A nanobody against an N-acetyltransferase from Paenibacillus

The surface covered in this study belongs to an N-acetyltransferase from Paenibacillus and is assembled from short stretches of helix, a few strand residues and the loops around them. Aromatic and aliphatic side chains lie among charged ones, and one loop is rich in glycine. The binder is a nanobody, a single antibody domain with three variable loops, CDR1 to CDR3.

The target sequence is: MELHTADYRCAEVVARFFAKHIQASHDGISNLEFLCPDGAKAACRRQQVIIAAEEHKLVGALRFYRRKTSNSASLYQFALNERFRGNGVIVQMLRKIDVEYIEANCSTMSTFNAYYEKTGWQCVQESRGMYIWQYRIG

The starting nanobody is: EVQLQASGGGLVQPGGSLRLSCAASGITFNIIARSWYRQAPGKQREVVATISDSGRTNYQDSVEGRFTISRDMAKNTVYLQMNSLKPEDTAVYFCNALRFDEDPEEYWGQGTQVTVSS

Predicted complex (target, then binder):
């Protein structure tokens, strides 16, 4: 399995991968604008997507926004091929962003809060039905 | 894999009660959260209630005080007790489980219809 920062050449395949593999929503970090294929394509052109590939096939993708004023990023969306779940691929993609810490917004209602809690993310804020989880790389 | 079987839906009058069940089978260790979602015709699927493996519960504002999520660990089953039902609770209800083994993985049950009508 190989990890890369996606570029414009990956835009179409990344957009299809998100459309196919994102569940109806990851309630904590998905919203309607992240379901738009154009957003994912633009993220590829701006080097804001990490991809995981196996035998020249896309098996994971993670979309982020690198912040301008700190050594950090916002996590916007991710997806994995079902066969590659349980191999630590999400953490590997997060480390590839090469920032000090990553933040994710998650609805307080989301099942994914249990994931953030179990995997060493720290809740740094709760406001208006949202948690902000922080993951320090290191 | 995890298989989820939801049941207990039906037709009920306003003010009535229903209890939904969702049994989990297959590889059920490391399930770290269970939840109920609902989807009304023409609307997006929305989360209704969640219970974590530590027992912490969360509810959507519109159902808090009326709905109760609970679990039976021995049966790998979660329940949604729905009291004081209103017409706006009419939806297909889905159960969900989040399993974690280095990466998270969601599993969905088949929907069960709840109809609240006079």
């Amino acid at each position: 399995m190989e990890l890369h920062t996606a570029d414009y050449r990956c835009a179409e395949v990344v957009a299809r991968f998100f459309a196919k593999h994102i569940q109806a929503s990851h309630d904590g970090i998905s919203n309607l604008e992240f379901l738009c294929p154009d957003g994912a394509k633009a993220a590829c052109r701006r080097q804001q997507v990490i991809i995981a590939a196996e035998e020249h096939k896309l098996v994971g993708a993670l979309r982020f926004y690198r912040r301008k004023t700190s050594n950090s990023a916002s996590l916007y969306q991710f997806a994995l091929n079902e066969r590659f779940r349980g191999n630590g691929v999400i953490v590997q993609m997060l480390r590839k962003i090469d920032v000090e810490y990553i933040e994710a917004n998650c609805s307080t209602m989301s099942t994914f809060n249990a994931y953030y809690e179990k995997t060493g993310w720290q809740c740094v804020q709760e406001s208006r039905g949202m948690y902000i989880w922080q993951y320090r790389i290191g | 894999e995890v298989q989820l079987q939801a049941s207990g839906g039906g037709l009920v009058q306003p003010g009535g009660s229903l209890r939904l069940s969702c049994a989990a089978s297959g590889i059920t260790f490391n399930i770290i959260a269970r939840s109920w979602y609902r989807q009304a015709p023409g609307k997006q699927r929305e989360v209704v209630a969640t219970i974590s493996d530590s027992g912490r519960t969360n509810y959507q504002d519109s159902v808090e005080g009326r709905f109760t999520i609970s679990r039976d660990m021995a049966k790998n089953t979660v329940y949604l007790q729905m009291n004081s039902l209103k017409p706006e609770d009419t939806a297909v209800y889905f159960c969900n489980a989040l399993r974690f083994d280095e990466d998270p993985e969601e599993y969905w049950g088949q929907g069960t219809q709840v109809t609240v009508s006079s």

All structures and effects on binding are computed, and none has been tested by experiment. Residues are numbered sequentially along each chain, without an antibody numbering scheme. Each variant is made from the best design so far and compared with it. At first that is the starting nanobody, which the modeling cannot place reliably on the target.

The CDR1 edit A33->K in the binder is predicted to weaken binding. It replaces a methyl group with a long, positively charged side chain. Neither version has a dependable position on the target, so no particular contact can be blamed, and alanine stays.

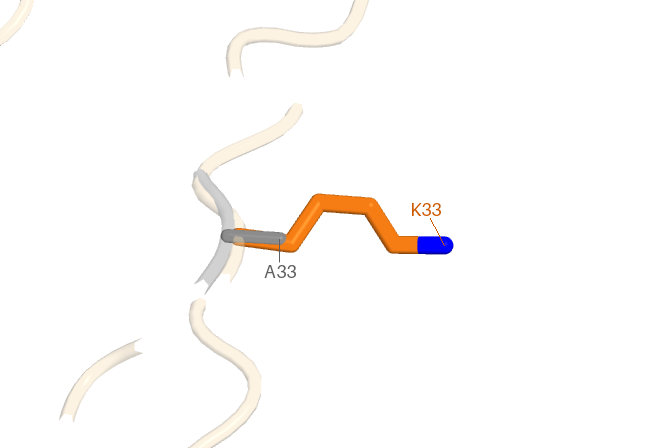
A33->K, with the old binder laid onto the new pose and no target residue near enough to draw; in the close-ups the old side chain is gray, the new one orange and target residues blue. Each close-up shows one of several predicted models, with close polar atoms joined by dashes; some don't hold up in repeat predictions, and the text doesn't count them.

Once Y59->L/L98->F is made, the modeled interaction is undermined. The binder gives up an aromatic ring in CDR2 and gains one in CDR3. Its placement remains uncertain and the effects of the edits cannot be separated. Neither is kept.

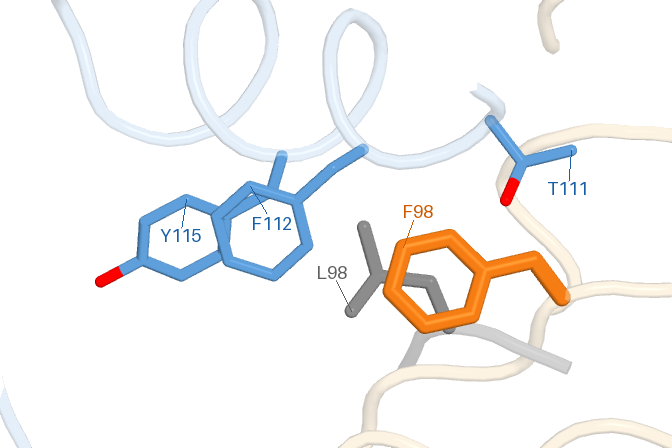
L98->F with target residues T111, F112 and Y115.

If A33->Q is introduced, the predicted verdict is impairment, again without a trustworthy pose. Glutamine is neutral, so charge alone would not account for both results at this position. Glutamine and lysine are both longer and more polar than alanine, which suggests a preference for something small.

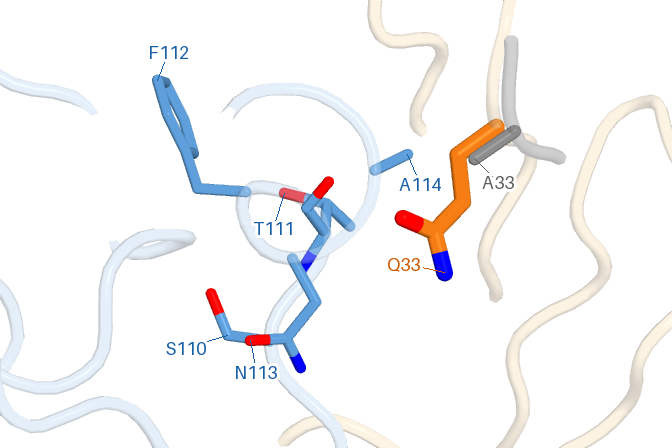
A33->Q with target residues S110 to A114.

What the D53->Y/P104->E variant does to computed binding is reduce it. An acid in CDR2 becomes aromatic, while a rigid proline in CDR3 becomes a flexible acid. With no reliable complex to inspect, the loss could come from either edit, and both are dropped.

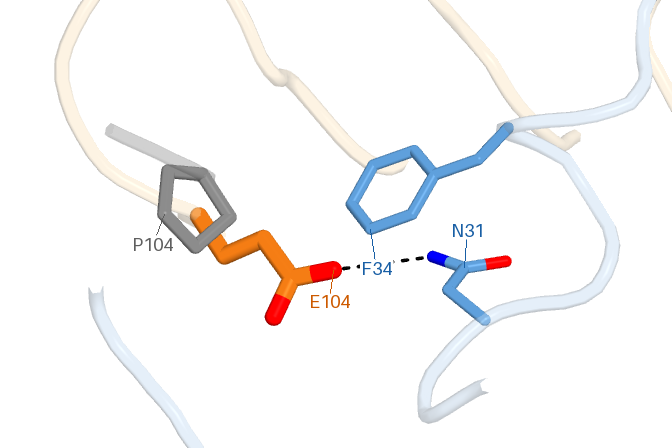
P104->E with target residues N31 and F34, the old binder laid onto the new pose.

With I32->L, predicted affinity roughly holds. Leucine has the size and hydrophobicity of isoleucine and differs in where it branches. The binder still has no settled pose, and the design keeps isoleucine.

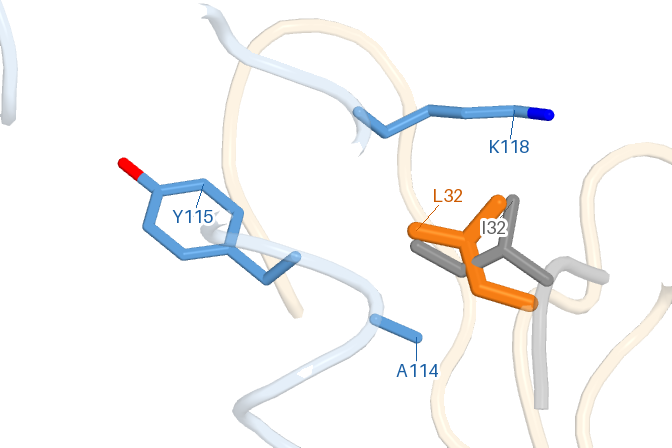
I32->L with target residues A114, Y115 and K118.

The CDR1 edit I32->V in the binder is expected to weaken binding, and is set aside. Valine branches like isoleucine but is a carbon shorter. Taken with the leucine result, this hints that reach matters more than branching, although the pose is too uncertain to show why.

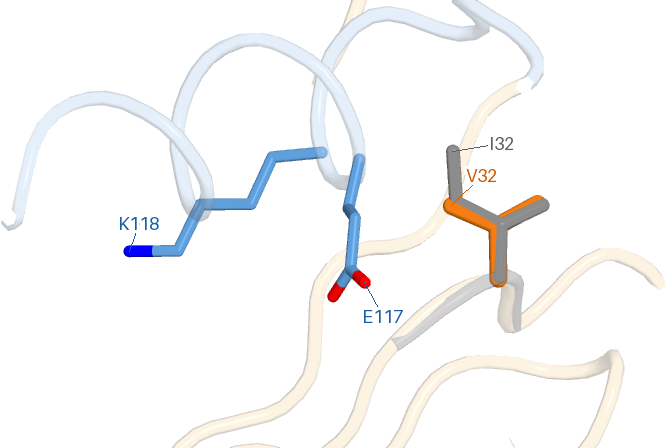
I32->V with target residues E117 and K118, the old binder laid onto the new pose.

Once R34->M is made, the predicted interaction is strengthened, and the nanobody takes up a credible position on the target. The new methionine in CDR1 only grazes target T111, too little contact to explain the gain. One possibility is that arginine's charge or bulk is awkward here, and that a neutral, flexible chain lets neighboring residues settle against the target. This variant becomes the best design so far.

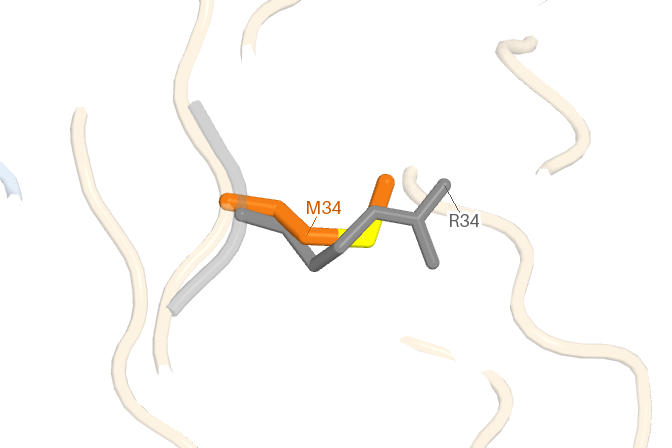
R34->M, with no target residue near enough to draw.

If N58->L is introduced, the modeled result is a large impairment. Binder N58, in CDR2, rests against target M109, and with leucine the whole pose becomes unreliable. A hydrophobic residue might seem a natural partner for methionine, but the amide's flat shape or polarity appears to matter, perhaps to the nanobody's own structure. Asparagine stays.

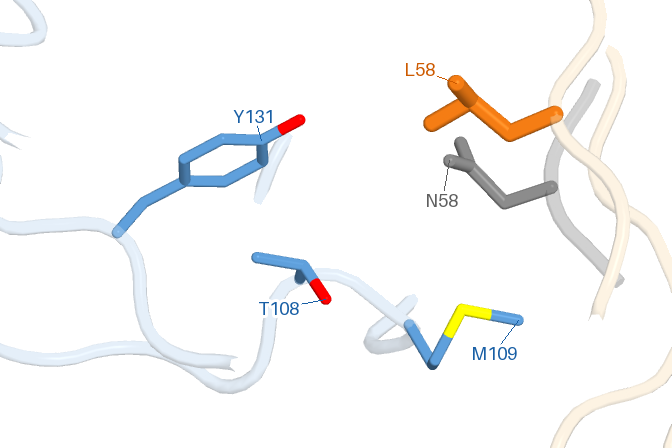
N58->L with target residues T108, M109 and Y131.

What the E105->Y variant does to predicted binding is improve it greatly. The original glutamate in CDR3 lies against target R85 and forms a salt bridge with it. Tyrosine gives up the charge pairing but still packs against R85, and it hydrogen-bonds to the backbone of target R85 and G86. Elsewhere, binder E106 gains a hydrogen bond to target S25, and binder D103 loses its packing against target I90.

An exposed salt bridge is often worth little, because water solvates both partners well. An aromatic ring offers arginine a broad face while the hydroxyl remains free to hydrogen-bond, which may explain why the trade pays. Y105 joins M34 in the best design so far.

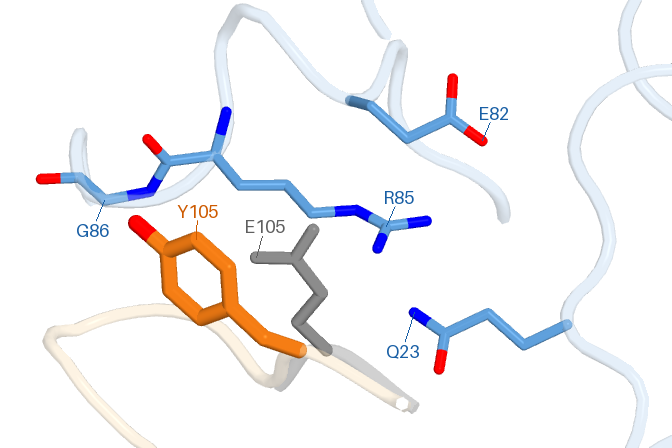
E105->Y with target residues Q23, E82, R85 and G86.

As a result of R56->K/D101->N, computed affinity stays about the same. Binder R56 forms a salt bridge with target E117, whereas lysine hydrogen-bonds to target Y131. Position 101 just brushes target G86 as either acid or amide. In the rest of CDR3, P104 trades target I90 for F78 and E106 gains packing on target F112, while D103 loses its packing on target R85 and Y105 its bond to that residue's backbone. Gains and losses seem to cancel, and the edits are not carried forward.

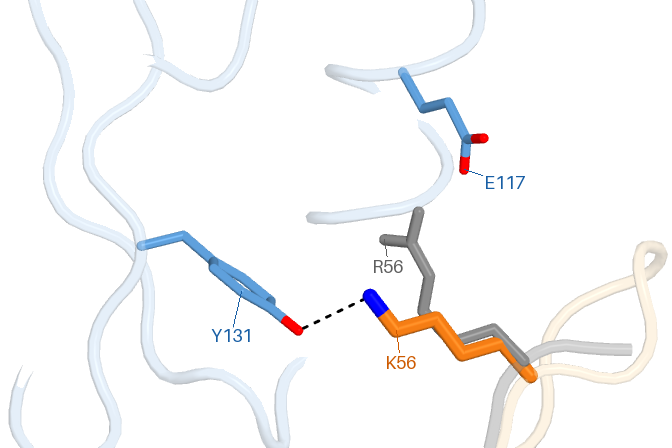
R56->K with target residues E117 and Y131.

The paired edit Y59->M/E106->K in the binder is predicted to weaken binding severely. Beforehand, binder Y59 makes only glancing contact with target M109, while E106 lies against target Q23 and S25 and hydrogen-bonds to the serine. Afterward the nanobody has no dependable pose. Reversing a charge near target R85 is a plausible cause, but the loss of the tyrosine may also contribute. Both original residues stay.

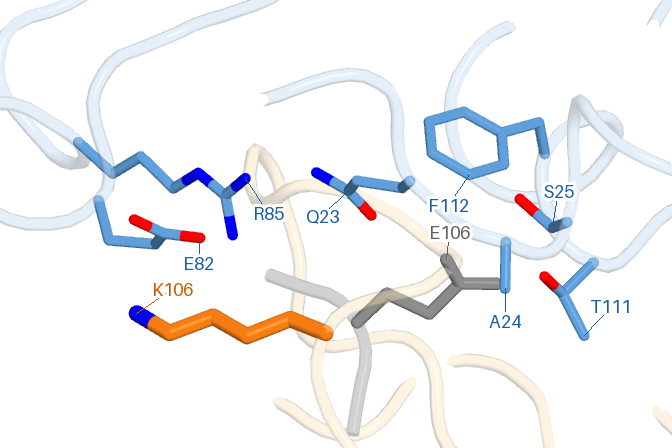
E106->K with target residues including Q23, S25, R85 and F112, the variant laid onto the earlier design's pose.

Once I32->Y is made, the modeled interaction is undermined. Binder I32 packs against A114, Y115 and K118 on a target helix, and tyrosine retains only K118. Binder F100 picks up target A114 and K118, and D103 exchanges target R85 for I90, but Y105 loses its hydrogen bonds to the target backbone. The ring seems too bulky for the niche, and the disturbance appears to spread through CDR3. The edit is dropped.

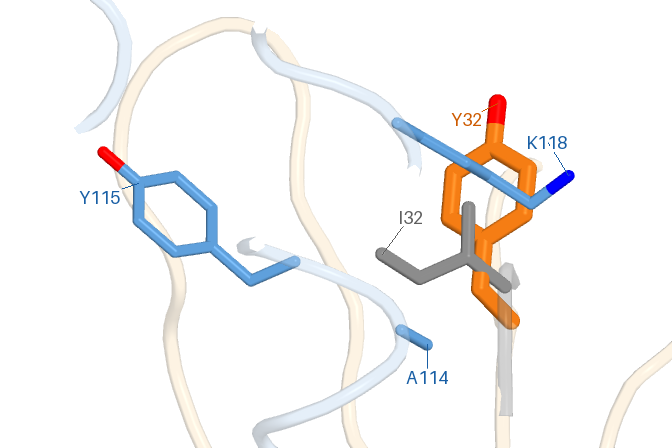
I32->Y with target residues A114, Y115 and K118.

If I32->V is introduced again, now alongside M34 and Y105, the predicted verdict is impairment. Valine keeps target A114 and K118 but no longer reaches Y115, and a new contact between binder F100 and target K118 evidently does not compensate. With valine and tyrosine both unfavorable, and leucine neutral in the starting design, the position seems to suit a medium-sized aliphatic side chain. Isoleucine remains.

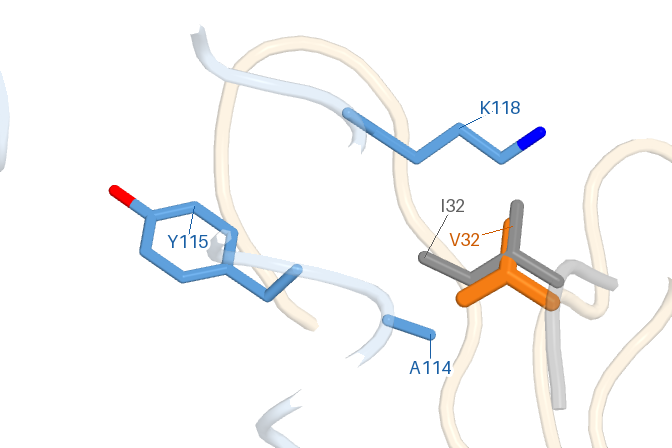
I32->V with target residues A114, Y115 and K118.

What the E102->I variant does to expected binding is reduce it. Both side chains lie against target G86, and the variant even adds packing of binder Y37, P104 and E106 on target D27, F78 and F112, respectively. The contacts therefore do not explain the loss. A branched hydrophobic residue may be ill suited to this polar loop, or may constrain CDR3, and glutamate is retained.

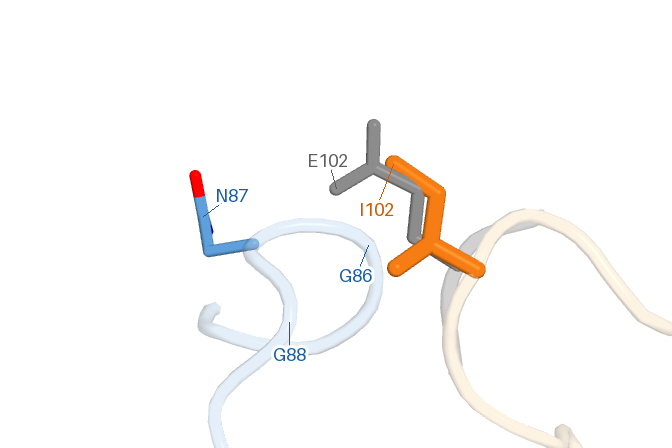
E102->I with target residues G86, N87 and G88.

As a result of F29->R/N30->G, predicted affinity increases. Neither CDR1 position touches the target consistently, before or after. Farther away, binder P104 gains packing on target F78, while D103 loses contact with target R85 and E106 loses its hydrogen bond to target S25. The benefit is presumably indirect, perhaps through the shape of CDR1, and cannot be credited to either edit alone. Both are kept.

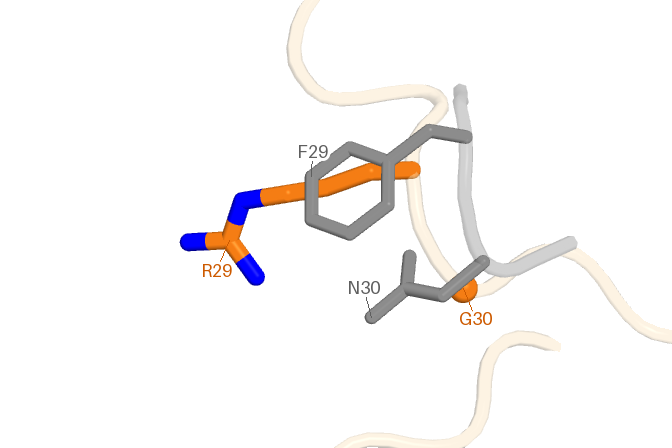
F29->R/N30->G, with no target residue near enough to draw.

The best design overall carries F29->R/N30->G/R34->M/E105->Y. It is predicted to bind far better than the starting nanobody, although its modeled interface is only moderately certain.

Its sequence is: EVQLQASGGGLVQPGGSLRLSCAASGITRGIIAMSWYRQAPGKQREVVATISDSGRTNYQDSVEGRFTISRDMAKNTVYLQMNSLKPEDTAVYFCNALRFDEDPYEYWGQGTQVTVSS

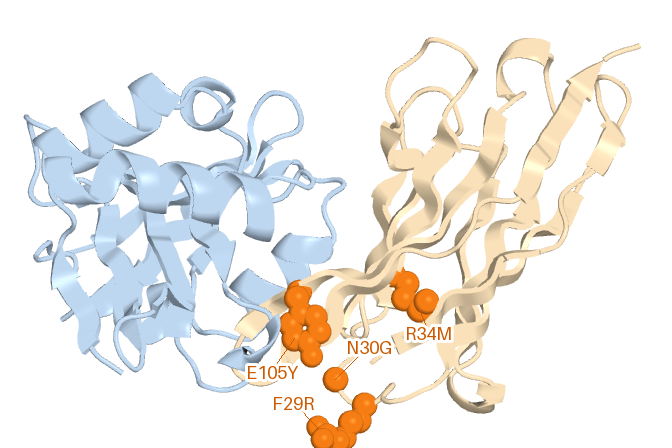
The final complex, with the target pale blue, the binder pale orange and the side chains that differ from the start as orange spheres.

The predictions favor a binder that covers the target's hydrophobic patch with nonpolar side chains. In the final model, binder P104 sits against target F78, I90, F112 and Y115, L98 against T111 and F112, and F100 against Y115 and T119. CDR1 completes the cover, with a medium-sized aliphatic residue at 32 against the target helix and a small one at 33 against target T111.

Polar groups surround this patch. Binder D103 hydrogen-bonds to the target backbone from G86 to I90, while binder D53 and R56 pair with target K118 and E117, and framework Y37 bonds to target D27. These roles are read from the model, since no variant tests them singly. Direct comparisons favor tyrosine over glutamate at binder position 105, where packing on target R85 persists in the final model although the backbone hydrogen bonds do not. They also favor methionine over arginine at 34 and, as a pair, arginine and glycine at 29 and 30.

The predictions argue against long polar side chains at binder position 33, valine or tyrosine at 32, leucine at 58 and isoleucine at 102. They also caution against replacing Y59 together with a charge reversal at 106. Added hydrophobicity is not a general advantage on this surface, and seems to help only where the side chain fits its surroundings.